# Mutating a nanobody against a RelE/ParE family toxin

The target was a type II toxin-antitoxin system RelE/ParE family toxin from unclassified Candidatus Micrarchaeota.

Target sequence: MYGIEFDSAWDRYFEKLAPDIQKRIWKKILRIKDGLPGRHLHYGIDYFVEEVGQYRVCYKSFEVKKVRRLYFVGDHKEYEKWMRGL

Starting nanobody, numbered sequentially rather than by an antibody scheme: QVQLQESGGGLVQAGESLRLSCAASGGISSVYALGWFRQAPGKEREFVASIGYLTGKTYAMDFVKGRFTISRDNSKNTLYLQMNSLKPEDTAVYYCAALRDPSRVYSPDEYDYWGQGTQVTVSS

Modelled complex:
């Protein structure tokens, strides 16, 4: 089980989602907290990505301190835009 | 199943302070937010303050800002409401509640679990 942190920009992405999507994302966050293995995002950037339908949740996992920090959530279009700004 | 038990209510004079506690158990690590509501006789249950379980983000109504402070002790699974400068209009039954899924934290209809309530009476 991990501690969960939220990047300062997280609310900007999460709060604009429809209520039913927020519930599905929240359930995924609870699985991330429980240690979901996750899929690495490539290219020298140590992010994990999880999918919820067309939506993507991006986080970092800090194994020494057992914390996962959430940075982004959005649909496929917003995800590609966020990716390009990395 | 989340279970909630309030304590700390009582009779106080205007201007005094009280600290309410809410002991939470069962499935608490899966809730989105914890909140305090109050209900005066003949009135609807009204939102006082809430705190996000994982985020630690707080919301409070303007009528209590500066007087009431919501906080949480993660090690004890206990929610607190510190009430300072109490007024007769603060007289109500105070309820602790838990919101399982993301939703409007101000709306009592969205909350899934409720305590039994604790009476706060403020005399002039």
């Amino acid at each position: 089980m991990y501690g969960i942190e939220f990047d300062s920009a997280w609310d900007r992405y999460f709060e604009k989602l429809a209520p039913d999507i927020q519930k599905r994302i929240w359930k995924k966050i609870l699985r991330i907290k429980d240690g979901l293995p996750g899929r690495h995002l490539h290219y020298g950037i140590d992010y994990f990505v999880e999918e919820v339908g067309q939506y993507r949740v991006c986080y970092k996992s800090f194994e020494v301190k057992k914390v996962r920090r959430l940075y982004f959530v959005g649909d496929h279009k917003e995800y590609e835009k966020w990716m390009r700004g990395l | 199943q989340v279970q909630l038990q309030e304590s700390g209510g009582g009779l106080v004079q205007a201007g005094e302070s009280l600290r309410l506690s809410c002991a939470a158990s069962g499935g608490i690590s899966s809730v989105y937010a914890l909140g305090w509501f109050r209900q005066a006789p003949g009135k609807e249950r009204e939102f006082v303050a809430s705190i996000g379980y994982l985020t630690g983000k707080t919301y409070a109504m303007d009528f209590v800002k500066g007087r009431f402070t919501i906080s949480r002790d993660n090690s004890k699974n206990t929610l607190y409401l510190q009430m300072n400068s109490l007024k007769p209009e603060d007289t109500a039954v105070y309820y602790c509640a838990a919101l399982r899924d993301p939703s409007r934290v101000y709306s009592p209809d969205e909350y899934d679990y409720w305590g039994q309530g604790t009476q706060v009476t403020v005399s002039s």

All structures and binding outcomes here came from computation, not experiment.

## Trial 1: Tyr32Leu/Leu54Phe/Tyr59Asp

On this prediction, Tyr32Leu/Leu54Phe/Tyr59Asp would make binding far weaker, so the starting nanobody remained the incumbent, the best design so far. Its Tyr32, in CDR1, had rested against target Phe14 and Trp26. In CDR2, Leu54 had nestled among target Ile4, Phe6, Trp26 and Lys33, while Tyr59 grazed target Glu15. The variant could not be placed reliably. Reshaping two hydrophobic contacts and putting an acid near a glutamate could each have contributed.

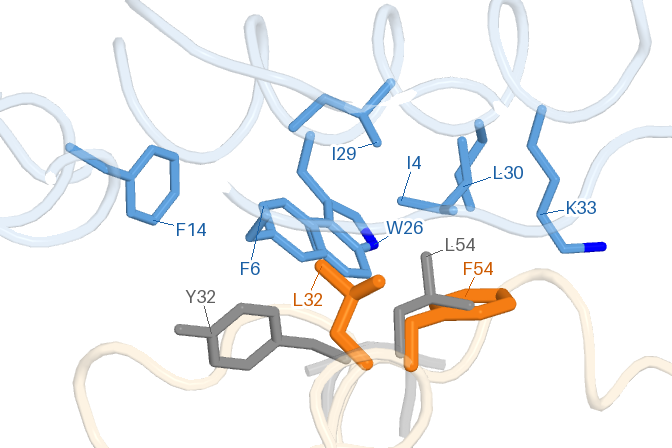
Leu54Phe and Tyr32Leu laid onto the earlier pose, with old side chains gray, new ones orange and target residues, including Phe6, Phe14 and Trp26, blue. Here and below, any dashes link polar atoms that lie close in one sampled model; the text counts only contacts that most of the models share.

## Trial 2: Val31Ile/Thr55Asn

Val31Ile/Thr55Asn was predicted to bind about as tightly as the incumbent and was not kept. Ile31 only brushed target Trp26, as valine had, and Asn55 preserved threonine's packing against target Phe6.

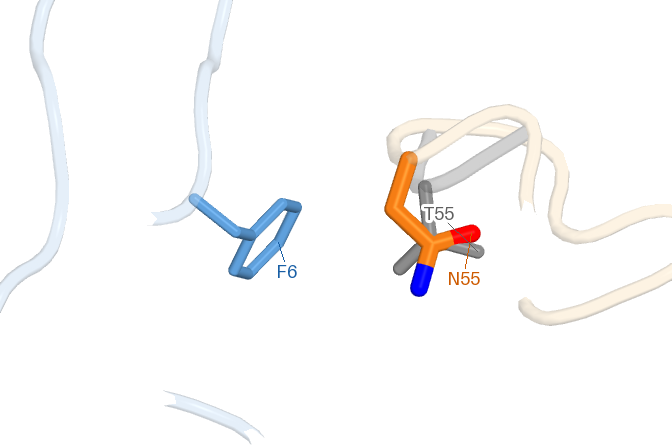
Thr55Asn beside target Phe6.

## Trial 3: Ser30Arg

For Ser30Arg, the computed verdict was beneficial, and the variant became the incumbent. Ser30, in CDR1, had scarcely reached target Trp26 and Leu30. Arginine lay against target Leu30 and formed a salt bridge with target Asp34. Its long aliphatic stem and charged tip probably suited this pairing of hydrophobic and acidic neighbors.

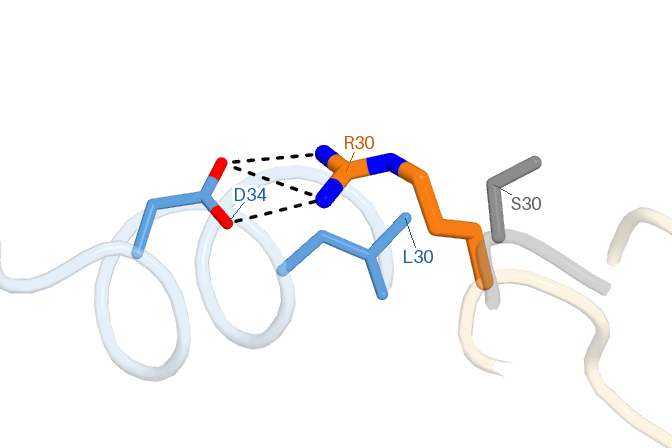
Ser30Arg with target Leu30 and Asp34.

## Trial 4: Leu54Val/Thr55Val/Arg100Val

The predicted effect of Leu54Val/Thr55Val/Arg100Val on binding was strongly unfavorable, and the incumbent stood. The nanobody shifted on the target. Position 54 exchanged its packing against target Ile4, Phe6 and Trp26 for a glancing contact with Asp11, and position 55 lost target Phe6. A new backbone hydrogen bond between Val100 and target Trp26 apparently could not compensate.

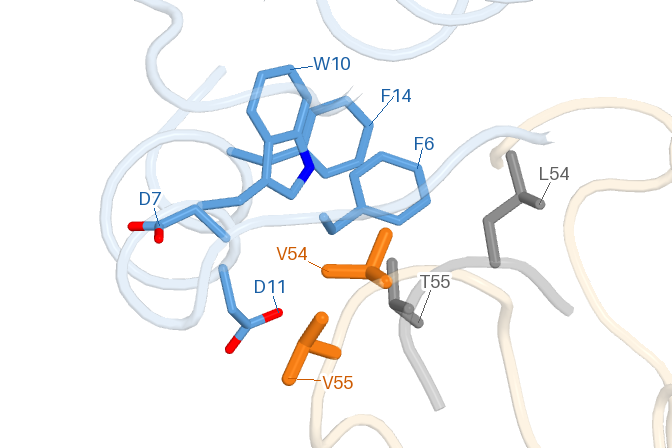
Leu54Val and Thr55Val near target Phe6, Asp11 and Phe14, with the old binder laid onto the new pose.

## Trial 5: Arg30Ser/Gly52Leu/Leu54Tyr

Arg30Ser/Gly52Leu/Leu54Tyr was expected to bind more weakly than the incumbent and was dropped. Restoring serine removed the salt bridge to target Asp34, and binder Lys57 lost its bridge to target Asp11. Tyr54 kept leucine's partners, Leu52 made no lasting contact, and binder Tyr32 gained packing against target Phe14. The lost charge pairs offered a plausible explanation, although no mutation was isolated.

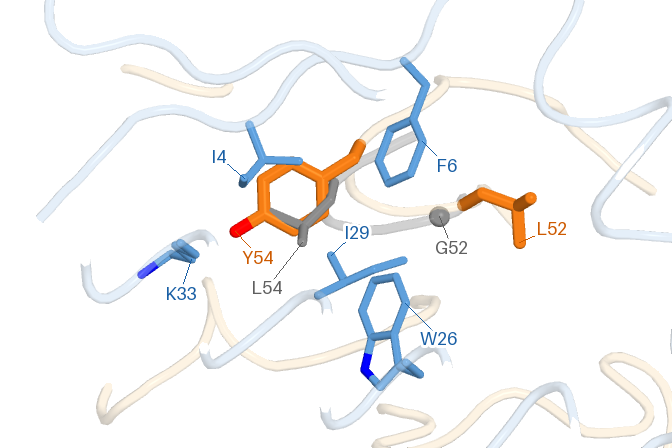
Leu54Tyr and Gly52Leu with target Ile4, Phe6 and Trp26.

## Trial 6: Arg30Ser/Val31Thr/Thr55Val

With Arg30Ser/Val31Thr/Thr55Val, modelled binding was severely compromised, and the incumbent stayed. No dependable pose emerged. Serine presumably gave up arginine's hold on target Leu30 and Asp34, but the mutations beside target Trp26 and Phe6 may also have mattered.

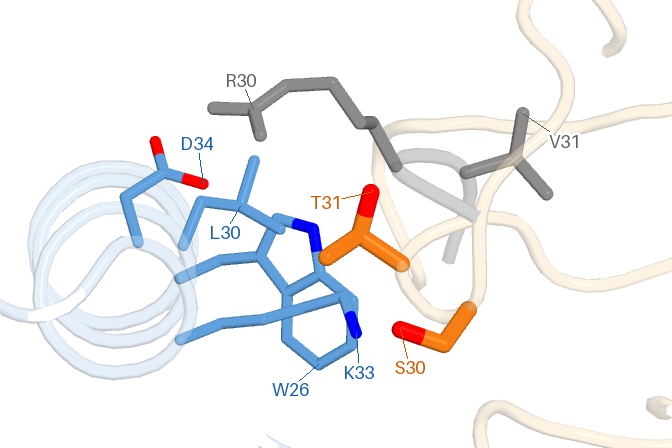
Arg30Ser and Val31Thr laid onto the earlier pose, near target Trp26, Leu30 and Asp34.

## Trial 7: Leu54Tyr/Asp101Gly

Leu54Tyr/Asp101Gly was predicted to weaken binding and was not retained. Tyr54 still met target Ile4, Phe6 and Trp26. In CDR3, Gly101 lost aspartate's packing against target Lys23, although Arg100 gained a backbone hydrogen bond to target Trp26. Either a poorer fit of the tyrosine ring or a more flexible loop could have been responsible.

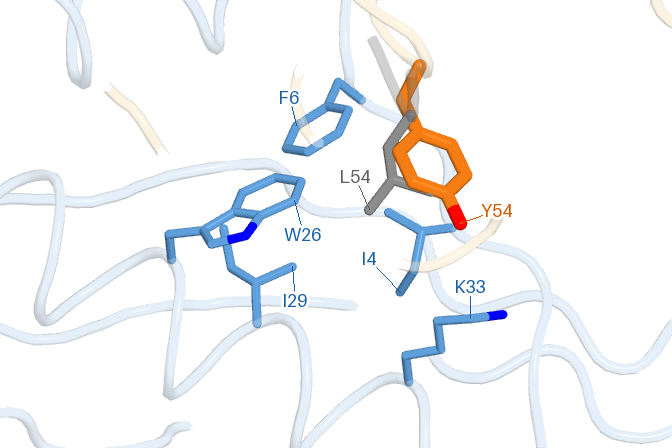
Leu54Tyr among target Ile4, Phe6 and Trp26.

## Trial 8: Leu54Pro/Lys57Leu

Leu54Pro/Lys57Leu gave a far looser predicted binder than the incumbent and was discarded. Its position on the target was uncertain. Leucine could not replace the salt bridges from Lys57 to target Asp11 and Glu15, and proline may have distorted CDR2 while removing the packing of Leu54.

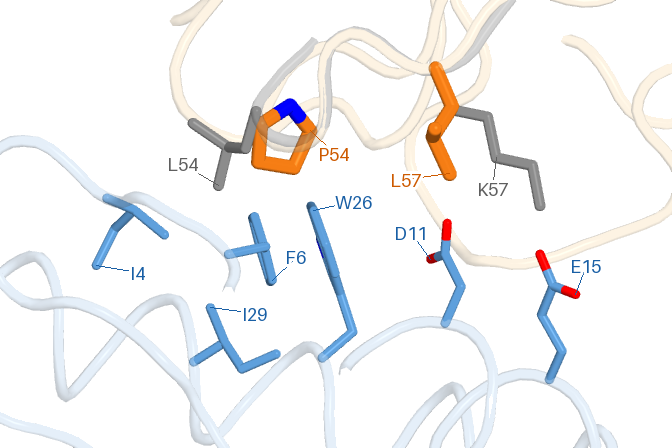
Lys57Leu and Leu54Pro laid onto the earlier pose, near target Phe6, Asp11, Glu15 and Trp26.

## Trial 9: Thr55Arg

The computed verdict on Thr55Arg was inconsequential, so the incumbent was unchanged. Arginine kept the contact with target Phe6 and added salt bridges to target Asp11 and Glu15, while binder Tyr32 gained packing against target Phe14. These additions did not explain the flat result. Perhaps the cost of desolvating and ordering arginine offset its attraction to acids already paired with binder Lys57.

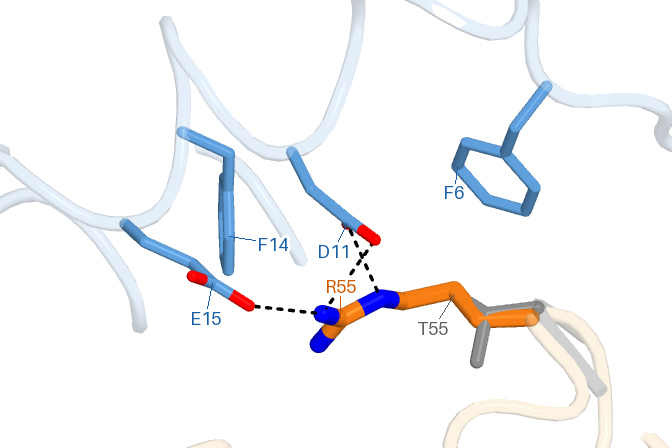
Thr55Arg with target Phe6, Asp11, Phe14 and Glu15.

## Trial 10: Leu54Val/Tyr59Phe

Leu54Val/Tyr59Phe was computed to be unfavorable for binding and was set aside. Val54 still reached target Ile4, Phe6 and Trp26, but the shorter side chain may have filled the space less well. Phe59, lacking the hydroxyl, lost a faint contact with target Glu15. Binder Arg100 gained a backbone hydrogen bond to target Trp26 without rescuing the variant.

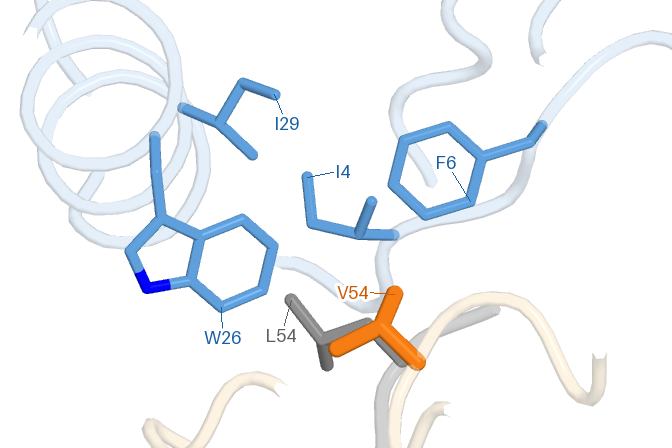
Leu54Val with target Ile4, Phe6, Trp26 and Ile29.

## Trial 11: Arg30Gln/Asp101Glu/Pro102Ile

Arg30Gln/Asp101Glu/Pro102Ile was expected to bind far more weakly than the incumbent, which remained. No convincing pose was found. Pro102 had fitted against target Phe14, Gln22, Lys23 and Trp26, with Asp101 also against Lys23. Disturbing this stretch of CDR3 and removing the charge facing target Asp34 were both likely costs.

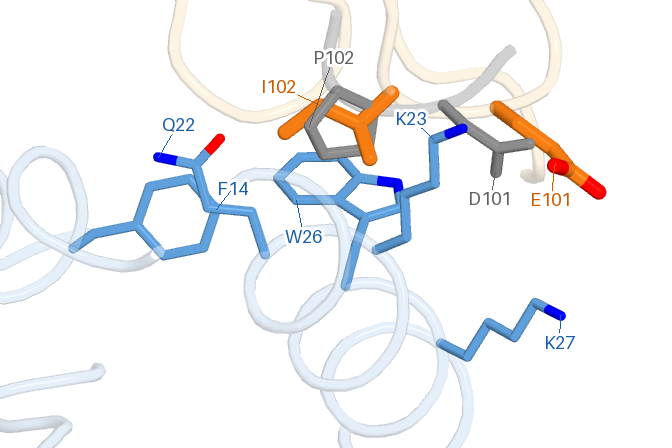
Pro102Ile and Asp101Glu near target Phe14, Gln22, Lys23 and Trp26.

## Trial 12: Thr55Arg/Asp101Glu

With Thr55Arg/Asp101Glu, predicted binding improved, and both mutations joined Ser30Arg in the incumbent. Arg55 again lay against target Phe6 and bridged to Asp11 and Glu15. Glu101 traded packing against target Lys23 for light contacts with Lys23, Trp26 and Lys27. Binder Tyr32 gained packing against target Phe14, and binder Tyr59 a hydrogen bond to target Glu15.

Because Thr55Arg alone had been neutral, the gain appeared to require Asp101Glu, by itself or in combination. The longer acid may have sat more favorably near the two target lysines, although it formed no salt bridge.

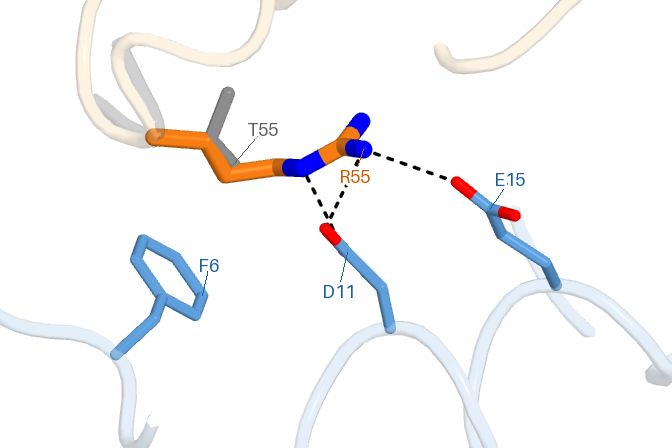
Thr55Arg with target Phe6, Asp11 and Glu15.

## Trial 13: Tyr106Ser

On this prediction, Tyr106Ser would leave binding about the same, and it was not adopted. Neither side chain made a sustained contact with the target, consistent with a position outside the interface.

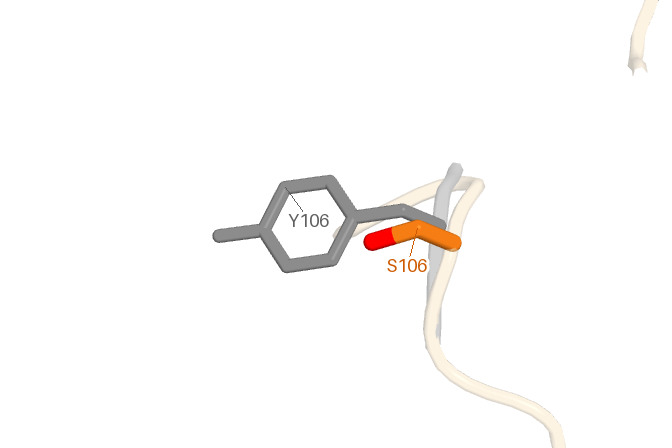
Tyr106Ser, with no target residue close enough to draw.

## Trial 14: Val31Ile/Pro102Trp

Val31Ile/Pro102Trp was modelled as a far looser binder than the incumbent and was rejected. It had no reliable pose. Since Val31Ile had been tolerated in trial 2, suspicion fell on tryptophan, which was probably too large for proline's place against target Phe14, Gln22, Lys23 and Trp26.

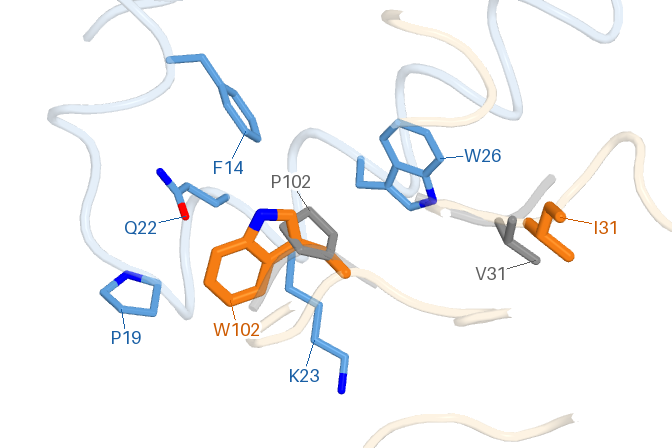
Pro102Trp and Val31Ile with target Phe14, Gln22, Lys23 and Trp26.

## Trial 15: Ile28Val/Val31Thr/Arg100Leu

For Ile28Val/Val31Thr/Arg100Leu, the computed verdict was beneficial, and all three mutations entered the incumbent. Position 28 still had no steady target contact, and position 31 still skimmed target Trp26. Leu100 made a backbone hydrogen bond to that tryptophan, which Arg100 had only grazed.

Such a bond had also appeared in variants that fared worse, so it did not guarantee a gain. Removing a positive charge near a lysine-rich target helix may have helped, but the three contributions could not be separated.

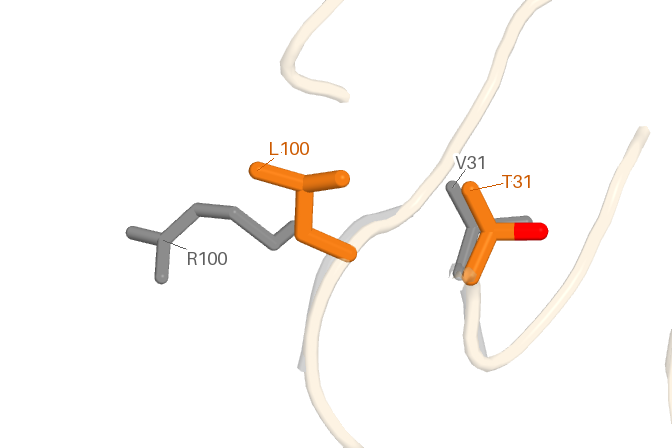
Arg100Leu and Val31Thr, with no target residue close enough to draw.

## Trial 16: Ser29Glu/Leu100Phe/Glu101Ile

The predicted effect of Ser29Glu/Leu100Phe/Glu101Ile was unfavorable, and the incumbent held. Phe100 lost the backbone hydrogen bond and only brushed target Trp26 and Leu30. Ile101 packed against target Lys23 but offered no complementary charge, while position 29 remained at the fringe of target Lys33. Either CDR3 mutation could have accounted for the decline.

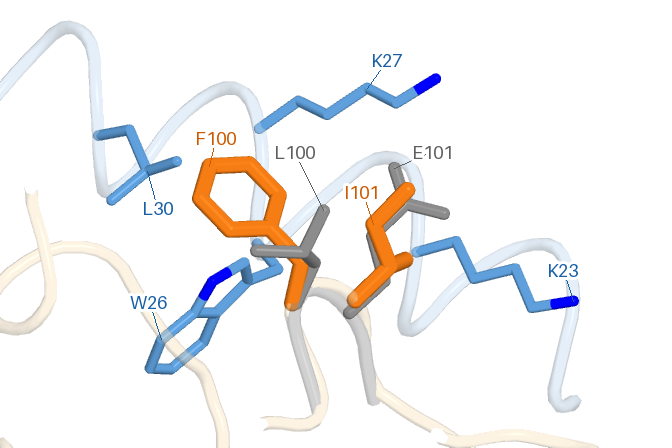
Glu101Ile and Leu100Phe with target Lys23, Trp26, Lys27 and Leu30.

## Trial 17: Pro102Tyr

Pro102Tyr was expected to bind far more weakly than the incumbent and was not kept. The variant could not be positioned with confidence. This single mutation isolated position 102: proline's compact ring probably fitted against target Phe14, Gln22, Lys23 and Trp26, and constrained the loop, in a way tyrosine could not.

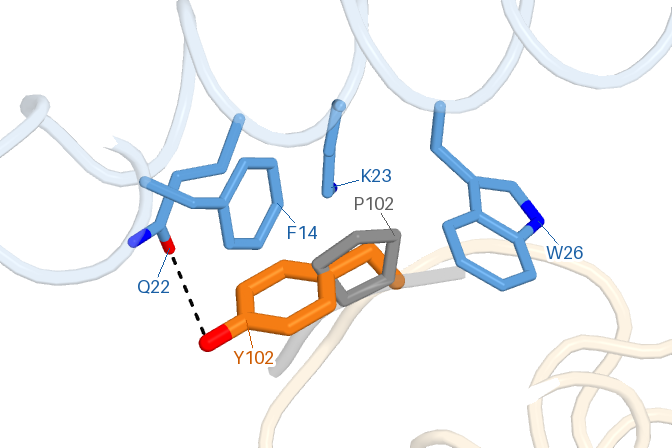
Pro102Tyr with target Phe14, Gln22, Lys23 and Trp26.

## Ile28Val/Ser30Arg/Val31Thr/Thr55Arg/Arg100Leu/Asp101Glu

The incumbent from trial 15 was the best design overall. It was predicted to bind far better than the starting nanobody, with moderate confidence in its modelled interface.

Final sequence: QVQLQESGGGLVQAGESLRLSCAASGGVSRTYALGWFRQAPGKEREFVASIGYLRGKTYAMDFVKGRFTISRDNSKNTLYLQMNSLKPEDTAVYYCAALLEPSRVYSPDEYDYWGQGTQVTVSS

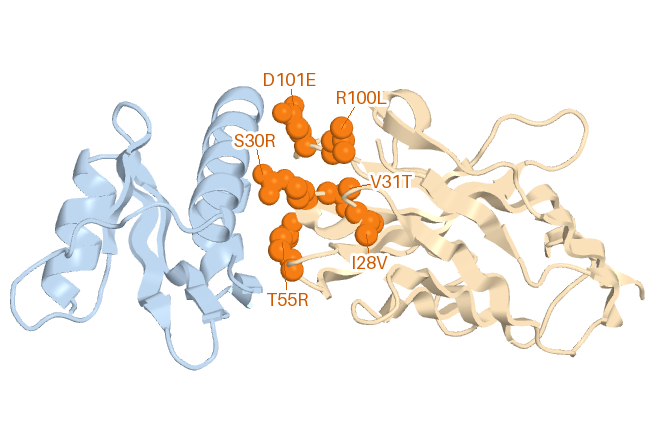
The final complex, with the target pale blue, the binder pale orange and side chains that differ from the start as orange spheres.

## What the predictions favored

The predictions favored close packing around the target's aromatic residues: binder Tyr32 against target Phe14 and Trp26, a medium-sized aliphatic Leu54 against target Ile4 and Trp26, and a compact Pro102 against target Phe14, Gln22, Lys23 and Trp26.

Around this center, they favored complementary charge. Binder Arg30 paired with target Asp34, the only gain traced to a lone mutation. Binder Arg55 and Lys57 paired with target Asp11 and Glu15, supported by a hydrogen bond from binder Tyr59, although Arg55 brought a gain only alongside Glu101, near the target's lysines. Leucine at binder position 100 accommodated a backbone hydrogen bond to target Trp26.

The predictions argued most clearly against bulky replacements for binder Pro102. Every variant that replaced binder Leu54, Arg30, Tyr32 or Lys57 also fared worse, though always with other mutations present. Added contacts alone were an unreliable guide to better predicted binding.